# Side-chain changes in a minibinder against a nucleotidyl transferase domain protein

The target was a polymerase nucleotidyl transferase domain-containing protein from Actinomycetota.

Target sequence: MRSWLPGGDNGDVTVDLRDSRIAEVCRRYGVAELSVFGSVARGDDTDSSDVDLLYVLAPDSKLGFEIVDLRDELEKIVGRHVDLVPKSRLKWVIRDRVLAEARVLYAA

Starting binder sequence: NRRRRRRRRRRLLRRLEKYVEKLSDKDLEKFRRLFSYARRQAKFFDFQDEKEVEEFREEFRELFKSAGFKVPEEELREMAELLIEVVIVENQ

Predicted complex (target, then binder):
Amino acid sequence: MRSWLPGGDNGDVTVDLRDSRIAEVCRRYGVAELSVFGSVARGDDTDSSDVDLLYVLAPDSKLGFEIVDLRDELEKIVGRHVDLVPKSRLKWVIRDRVLAEARVLYAA
Amino acid sequence: NRRRRRRRRRRLLRRLEKYVEKLSDKDLEKFRRLFSYARRQAKFFDFQDEKEVEEFREEFRELFKSAGFKVPEEELREMAELLIEVVIVENQ
């Protein structure tokens, strides 16, 4: 398992996306994959930018209201507003762009 | 125009407030979390596309049902329509 590292040696860590708590939360909620996309993934976000996260649930996992709890827990870890988007929700128009820029944060 | 948009938004908010006033304190907190989540998810939908409007309605309905709210289907549908209208107004 890779040890936690700050986001780059330039000392500018606006979002800690390598926090082991993210993996633990994903396991509890049955998330098979979590990726960051959008401005944070491109490295052009500001302190007020939302953190856009793309997720895939494990095949036998279901989330109803628990998706709201998952979002809230991730926000506590990240310290910023989080938008959770299921990968199946991606529109065909932007799908290729989002998948090209996405960086995997957790994979079961 | 701006005056018409404000009047429509104000009317939509009053209807939502009437529903919220009927909730217990516990259900109100759960409602606020659900509504906030649904409002933020709405930005990933294209509400000019009728198919996506229907998808949002269904996802909104399932979200509230899974949370245990016993709300008539008509009211869930109306709440989703109100939220869609609010998001459309906010994006203009």
């Amino acid at each position: 398992m890779r040890s936690w590292l700050p986001g780059g040696d330039n000392g500018d860590v606006t979002v800690d996306l390598r926090d082991s708590r993210i993996a633990e939360v994903c396991r509890r909620y049955g998330v098979a994959e979590l990726s960051v996309f959008g401005s944070v993934a491109r490295g052009d976000d500001t302190d007020s930018s939302d953190v856009d996260l793309l997720y895939v649930l494990a095949p036998d996992s279901k989330l109803g209201f628990e998706i709201v709890d998952l979002r809230d827990e991730l926000e506590k870890i990240v310290g910023r507003h989080v938008d959770l988007v299921p990968k199946s929700r991606l529109k065909w128009v932007i799908r290729d762009r989002v998948l090209a820029e996405a960086r995997v944060l957790y994979a079961a | 125009n701006r005056r018409r948009r404000r009047r429509r938004r104000r009317r939509l908010l009053r209807r939502l407030e009437k529903y919220v006033e009927k909730l217990s304190d516990k259900d109100l907190e759960k409602f606020r979390r659900l509504f906030s989540y649904a409002r933020r998810q709405a930005k990933f939908f294209d509400f000019q596309d009728e198919k996506e409007v229907e998808e949002f309605r269904e996802e909104f309905r399932e979200l509230f049902k899974s949370a245990g709210f016993k709300v008539p289907e008509e009211e869930l549908r109306e709440m989703a329509e109100l939220l869609i209208e609010v998001v459309i107004v906010e994006n203009q």

All structures and shifts in binding described here were predicted by computation, and none was measured.

## 1. R33N

Binder R33, in helix 2, lay against target F65 and V68 and formed salt bridges with target D69 and D72. With asparagine in its place, predicted affinity decreased sharply, and the binder could not be placed reliably on the target. The short, neutral amide probably could neither cover the hydrophobic patch nor pair with the carboxylates. The starting design remained the baseline.

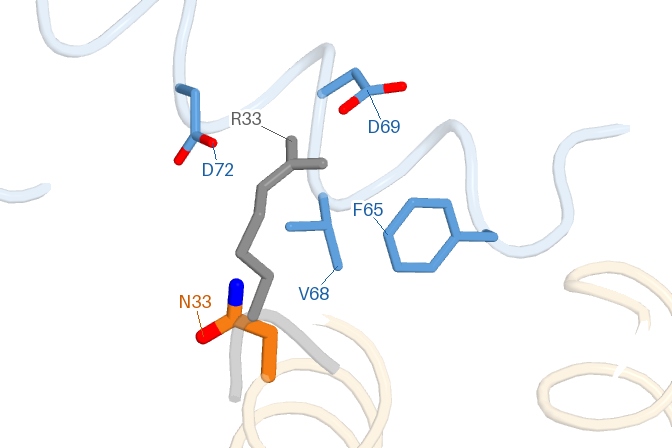
R33N beside target F65, V68, D69 and D72, with the old side chain gray, the new one orange and target residues blue. The close-ups each come from a single predicted structure, whose polar contacts are dashed; some don't hold up in repeat predictions, and the text doesn't count them.

## 2. F44R

This change put arginine in place of binder F44, a helix 2 residue that touched target F37, D83 and V85. Predicted affinity decreased, and the change was dropped.

R44 formed salt bridges with target D52 and D83, touched V85 and made a backbone hydrogen bond to K91. However, binder R40 lost its links to target E75 and V82, and binder K43 its bridge to target D50. The new ion pairs apparently did not repay the loss of aromatic packing and neighboring contacts.

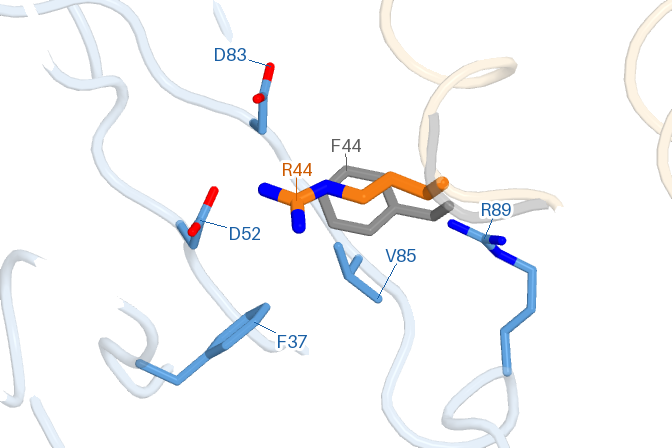
F44R with target F37, D52, D83, V85 and R89.

## 3. R40H+E59A

Binder R40, in helix 2, paired with target E75 and D83, touched H81 and hydrogen-bonded to the V82 backbone, close to the like-charged target R71. Binder E59, in helix 3, paired with target R89. Replacing both brought a large decrease in predicted affinity, and neither change was kept. The modelled complex was too uncertain to read. Lost charge pairing was a likely cause, though neither change could be blamed separately.

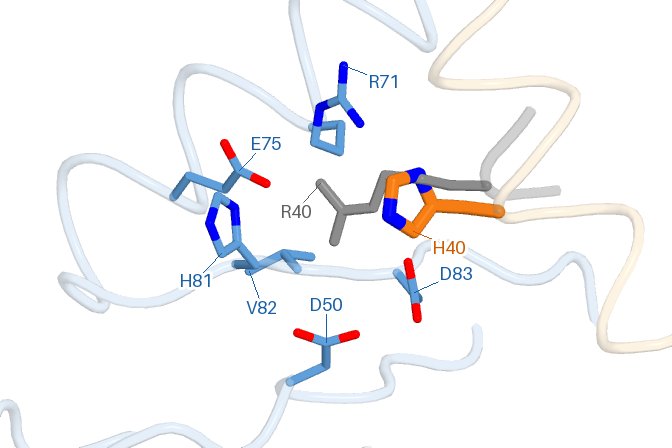
R40H with target D50, R71, E75, H81, V82 and D83.

## 4. L34Q+E55F

Binder L34, in helix 2, rested on target F65, while binder E55, in helix 3, had no lasting target contact. Predicted affinity fell steeply, no dependable binding arrangement emerged, and the pair was discarded. A polar glutamine may have suited the phenyl ring poorly, but the new binder F55 could also have contributed.

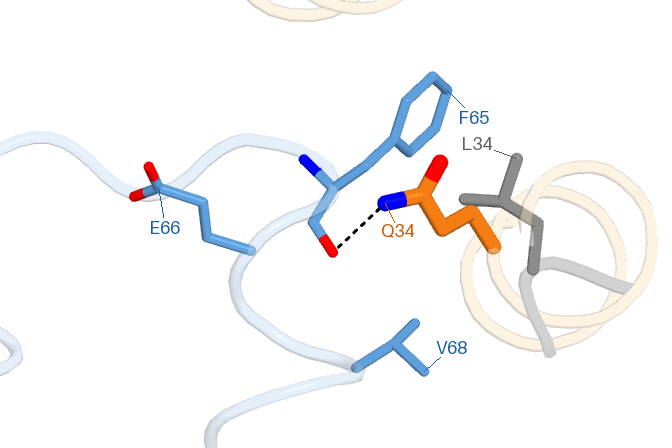
L34Q near target F65, E66 and V68.

## 5. E62Y

Tyrosine replaced binder E62, a helix 3 residue with no regular partner on the target. Predicted affinity increased, and this design became the baseline.

Binder Y62 lay against target K62 and G64, in a loop. Its broad ring probably added packing where glycine left the backbone accessible. The gain came although binder R40 and E59 lost their bridges to target E75 and R89, respectively, and binder K43 lost its packing against target D83.

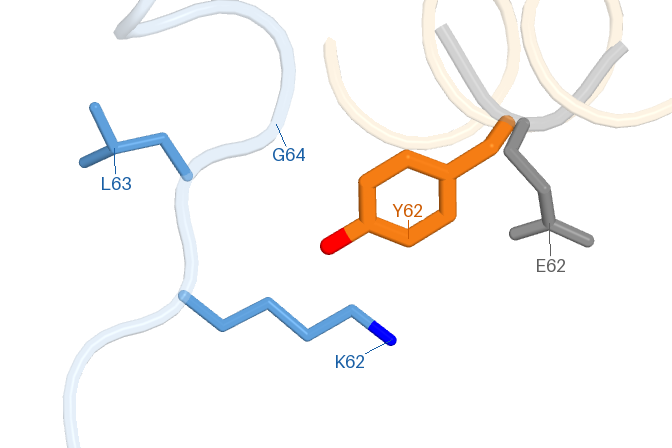
E62Y beside target K62, L63 and G64.

## 6. R40K

In the new baseline, binder R40 paired with target D50 and D83 and remained near target R71. Substituting lysine decreased predicted affinity, so arginine stayed.

K40 kept only the bridge to target D83, while binder E59 regained target R89. Positive charge alone seemed insufficient: arginine's longer reach and branched guanidinium group can engage more partners than lysine's amine.

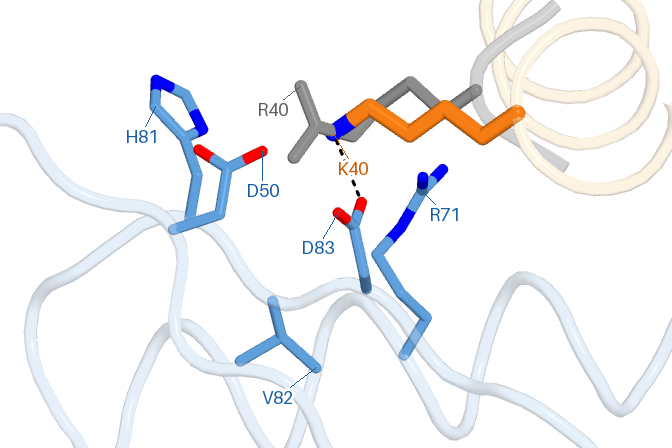
R40K with target D50, R71, H81, V82 and D83.

## 7. K51D+E85D

Neither binder K51, in helix 3, nor binder E85, in helix 4, consistently touched the target. With aspartate at both positions, predicted affinity was essentially unchanged, and the baseline stood.

The new residues also stayed off the interface. Elsewhere, binder R40 gained contacts with target E75 and H81, binder E55 paired with target K91, and binder Y62 lost target K62, with no evident net benefit.

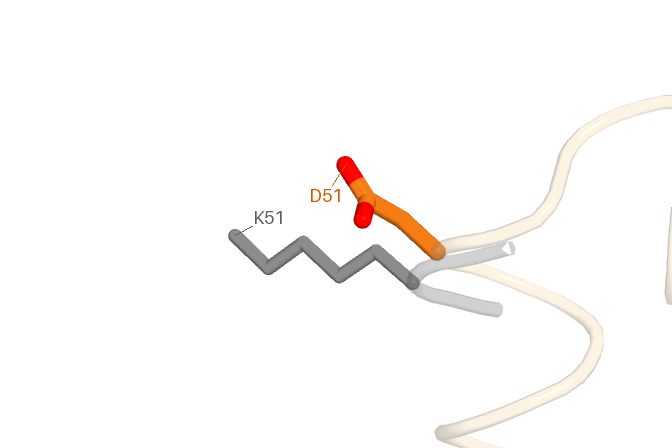
K51D, with no target residue near enough to draw.

## 8. Y37I

Binder Y37, in helix 2, packed against I67, V68 and R71 on a target helix. Isoleucine produced a large decrease in predicted affinity and was rejected. The binder's position on the target became uncertain. Hydrophobicity alone was probably not enough, since a short, β-branched side chain cannot reproduce the reach and flat face of tyrosine.

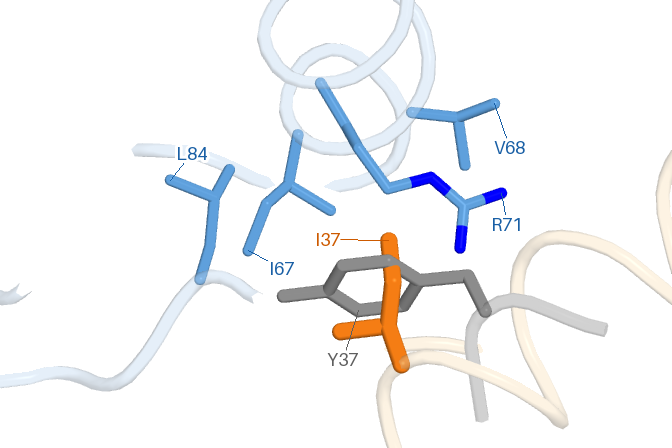
Y37I with target I67, V68, R71 and L84.

## 9. K51D

The charge reversal at binder K51, which lacked a target partner, was next made alone. Predicted affinity stayed about level, and the change was not retained. D51 found no partner either, suggesting that charge at this position mattered little.

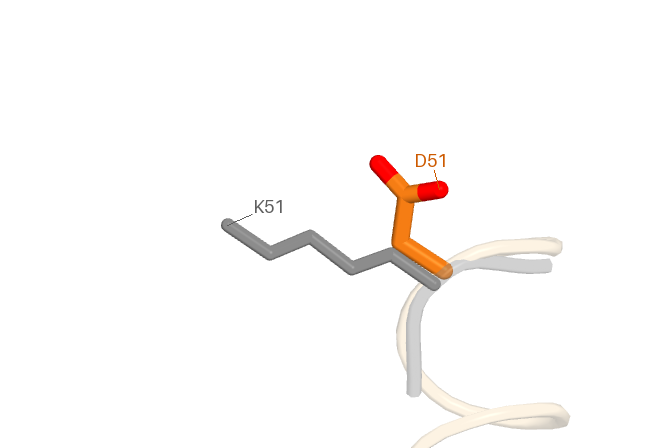
K51D alone, with no target residue in drawing range.

## 10. L28F+L76H

Binder L28, in helix 2, and L76, in helix 4, made no persistent contact with the target. Predicted affinity increased greatly, and both changes joined E62Y in the baseline.

Neither F28 nor H76 engaged the target directly. Elsewhere, binder R33 gained packing against target F65, as did binder R40 against target H81, and binder E59 replaced binder E52 as the partner of target R89. These shifts did not clearly explain so large a gain. The binder's helices may have settled differently, but neither change was tested alone.

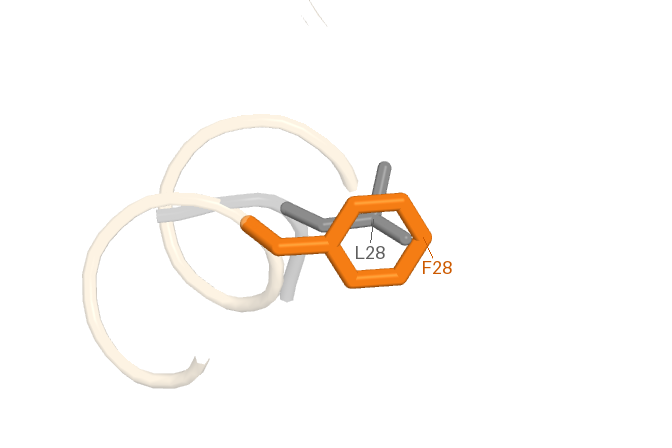
L28F, with no target residue close enough to show.

## 11. R10E

Glutamate replaced binder R10, which sat in helix 1 without a steady target contact. There was no appreciable shift in predicted affinity, and R10 was kept. E10 likewise stayed clear of the target, which probably explained the tolerance of opposite charges.

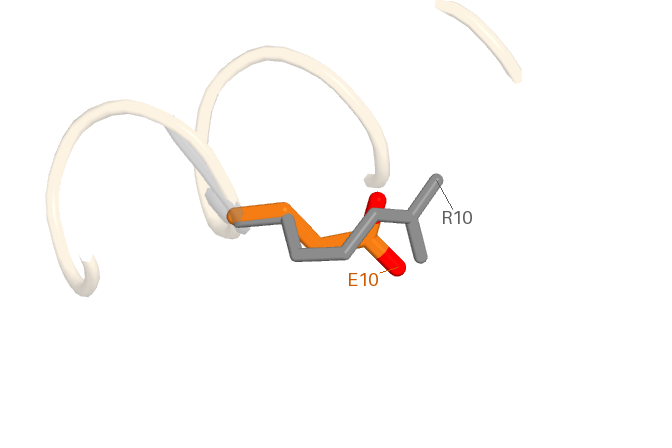
R10E, with the old binder overlaid on the new pose and no target residue close enough to draw.

## 12. S36D

Binder S36, in helix 2, had no stable contact with the target. Changing it to aspartate increased predicted affinity, and the change was carried forward.

D36 formed a salt bridge with target R71. Its carboxylate supplied a charge that serine lacked, and may also have eased repulsion between that arginine and binder R40, one helical turn away.

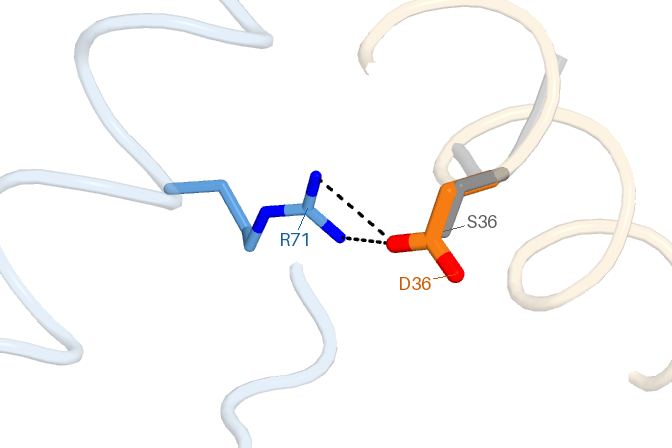
S36D beside target R71.

## 13. A67L

Binder A67, in helix 3, touched target F65. Predicted affinity decreased with leucine, so alanine remained. L67 touched the same ring and gained no other partner. The contacts alone did not explain the loss, though the larger side chain may have crowded a snug site.

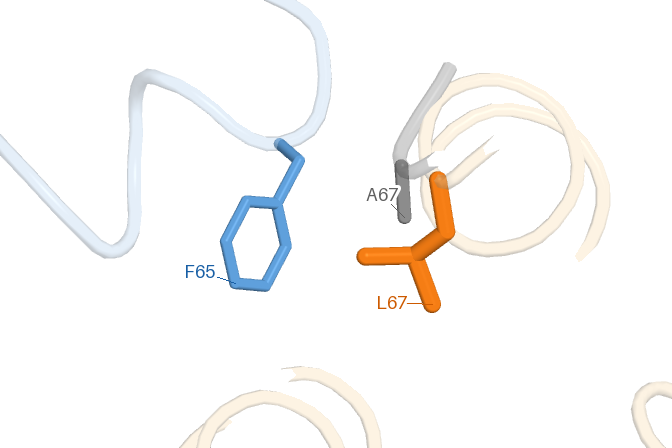
A67L beside target F65.

## 14. K43G+F44D

In helix 2, binder K43 formed salt bridges with target D50 and D83, and binder F44 lay against target D83 and V85. The combined change decreased predicted affinity and was set aside.

G43 made no lasting target contact, D44 put a negative charge near target D83, and binder R33 lost its packing against target F65. Lost contacts, repulsion and glycine's tendency to loosen helices could each have contributed.

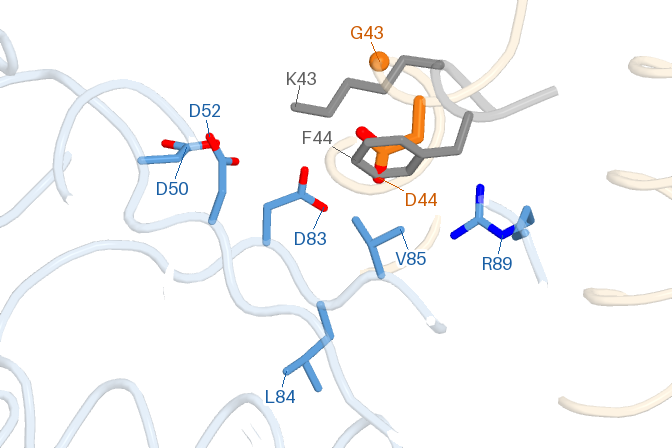
K43G+F44D with target D50, D52, D83, L84, V85 and R89.

## 15. R57K

Lysine replaced binder R57, a helix 3 residue that did not regularly meet the target. Predicted affinity held roughly steady, leaving the baseline as it was. K57 preserved the charge and also lacked a target partner, so the interface probably felt little difference.

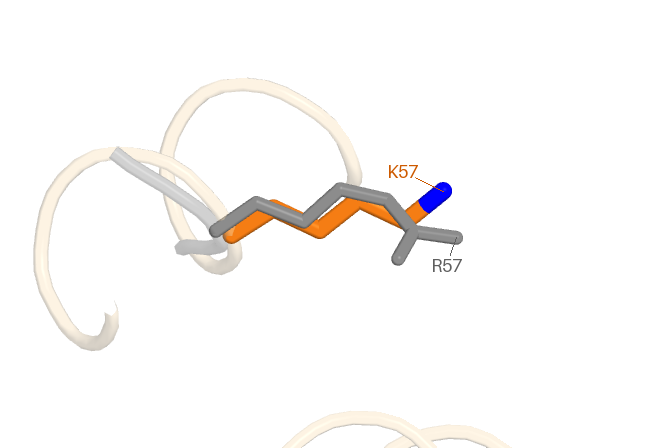
R57K, with no target residue near enough to appear.

## 16. N1S

Binder N1, in the loop at the chain's start, had no sustained target contact. Serine left predicted affinity much the same and was not adopted. S1 made no steady contact either, consistent with a terminus that played little part in recognition.

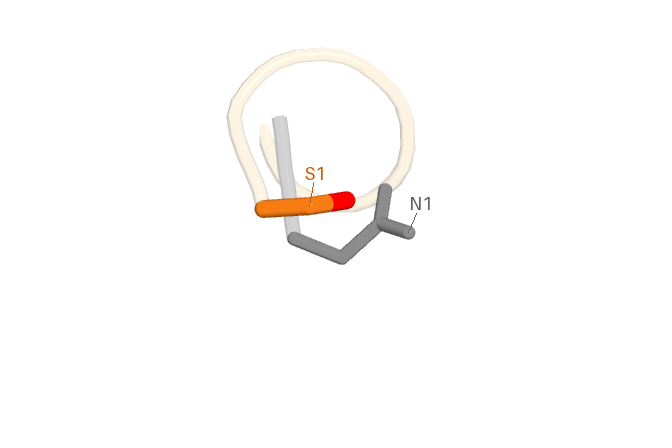
N1S, with no target residue within drawing range.

## The resulting design and what the target favored

The best design came from trial 12 and carried L28F+S36D+E62Y+L76H. Its predicted affinity was far above that of the starting binder, and its interface was modelled with confidence.

Final binder sequence: NRRRRRRRRRRLLRRLEKYVEKLSDKDFEKFRRLFDYARRQAKFFDFQDEKEVEEFREEFRYLFKSAGFKVPEEEHREMAELLIEVVIVENQ

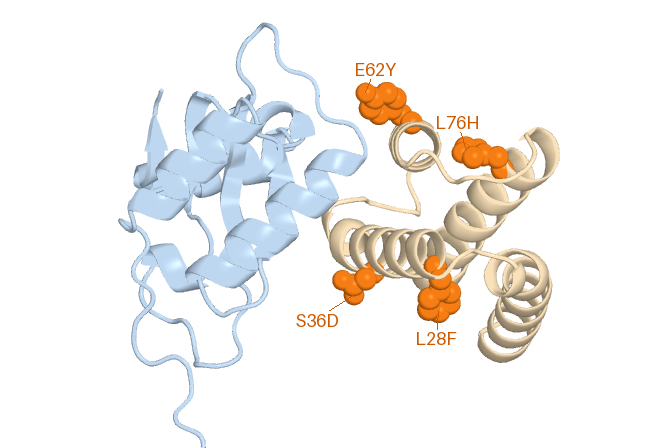
The whole final complex, with the target pale blue, the binder pale orange and side chains that differ from the start as orange spheres.

The predictions favored an interface carried by binder helices 2 and 3, with close packing around target F65, I67 and V68. Binder K30, R33, L34 and a small A67 surrounded target F65, while binder S66 hydrogen-bonded to its backbone. Aromatic side chains were preferred at binder position 37, against the target helix, at 62, against the loop before it, and at 44, against the strand bearing target V85.

Around this packing, the predictions favored complementary charges with enough reach: binder R33 for target D69 and D72, binder R40 for the acidic region around target E75 and D83, and binder D36 for target R71. Binder K43 and E59 also formed salt bridges, but neither was tested alone. Away from the target, binder F28 and H76 were favored as a pair, whereas the changes at binder positions 1, 10, 51, 57 and 85 made little difference.

On these predictions, the changes to avoid in the binder were shortening R33, R40 or Y37, putting a charge in place of F44, and enlarging A67 to leucine.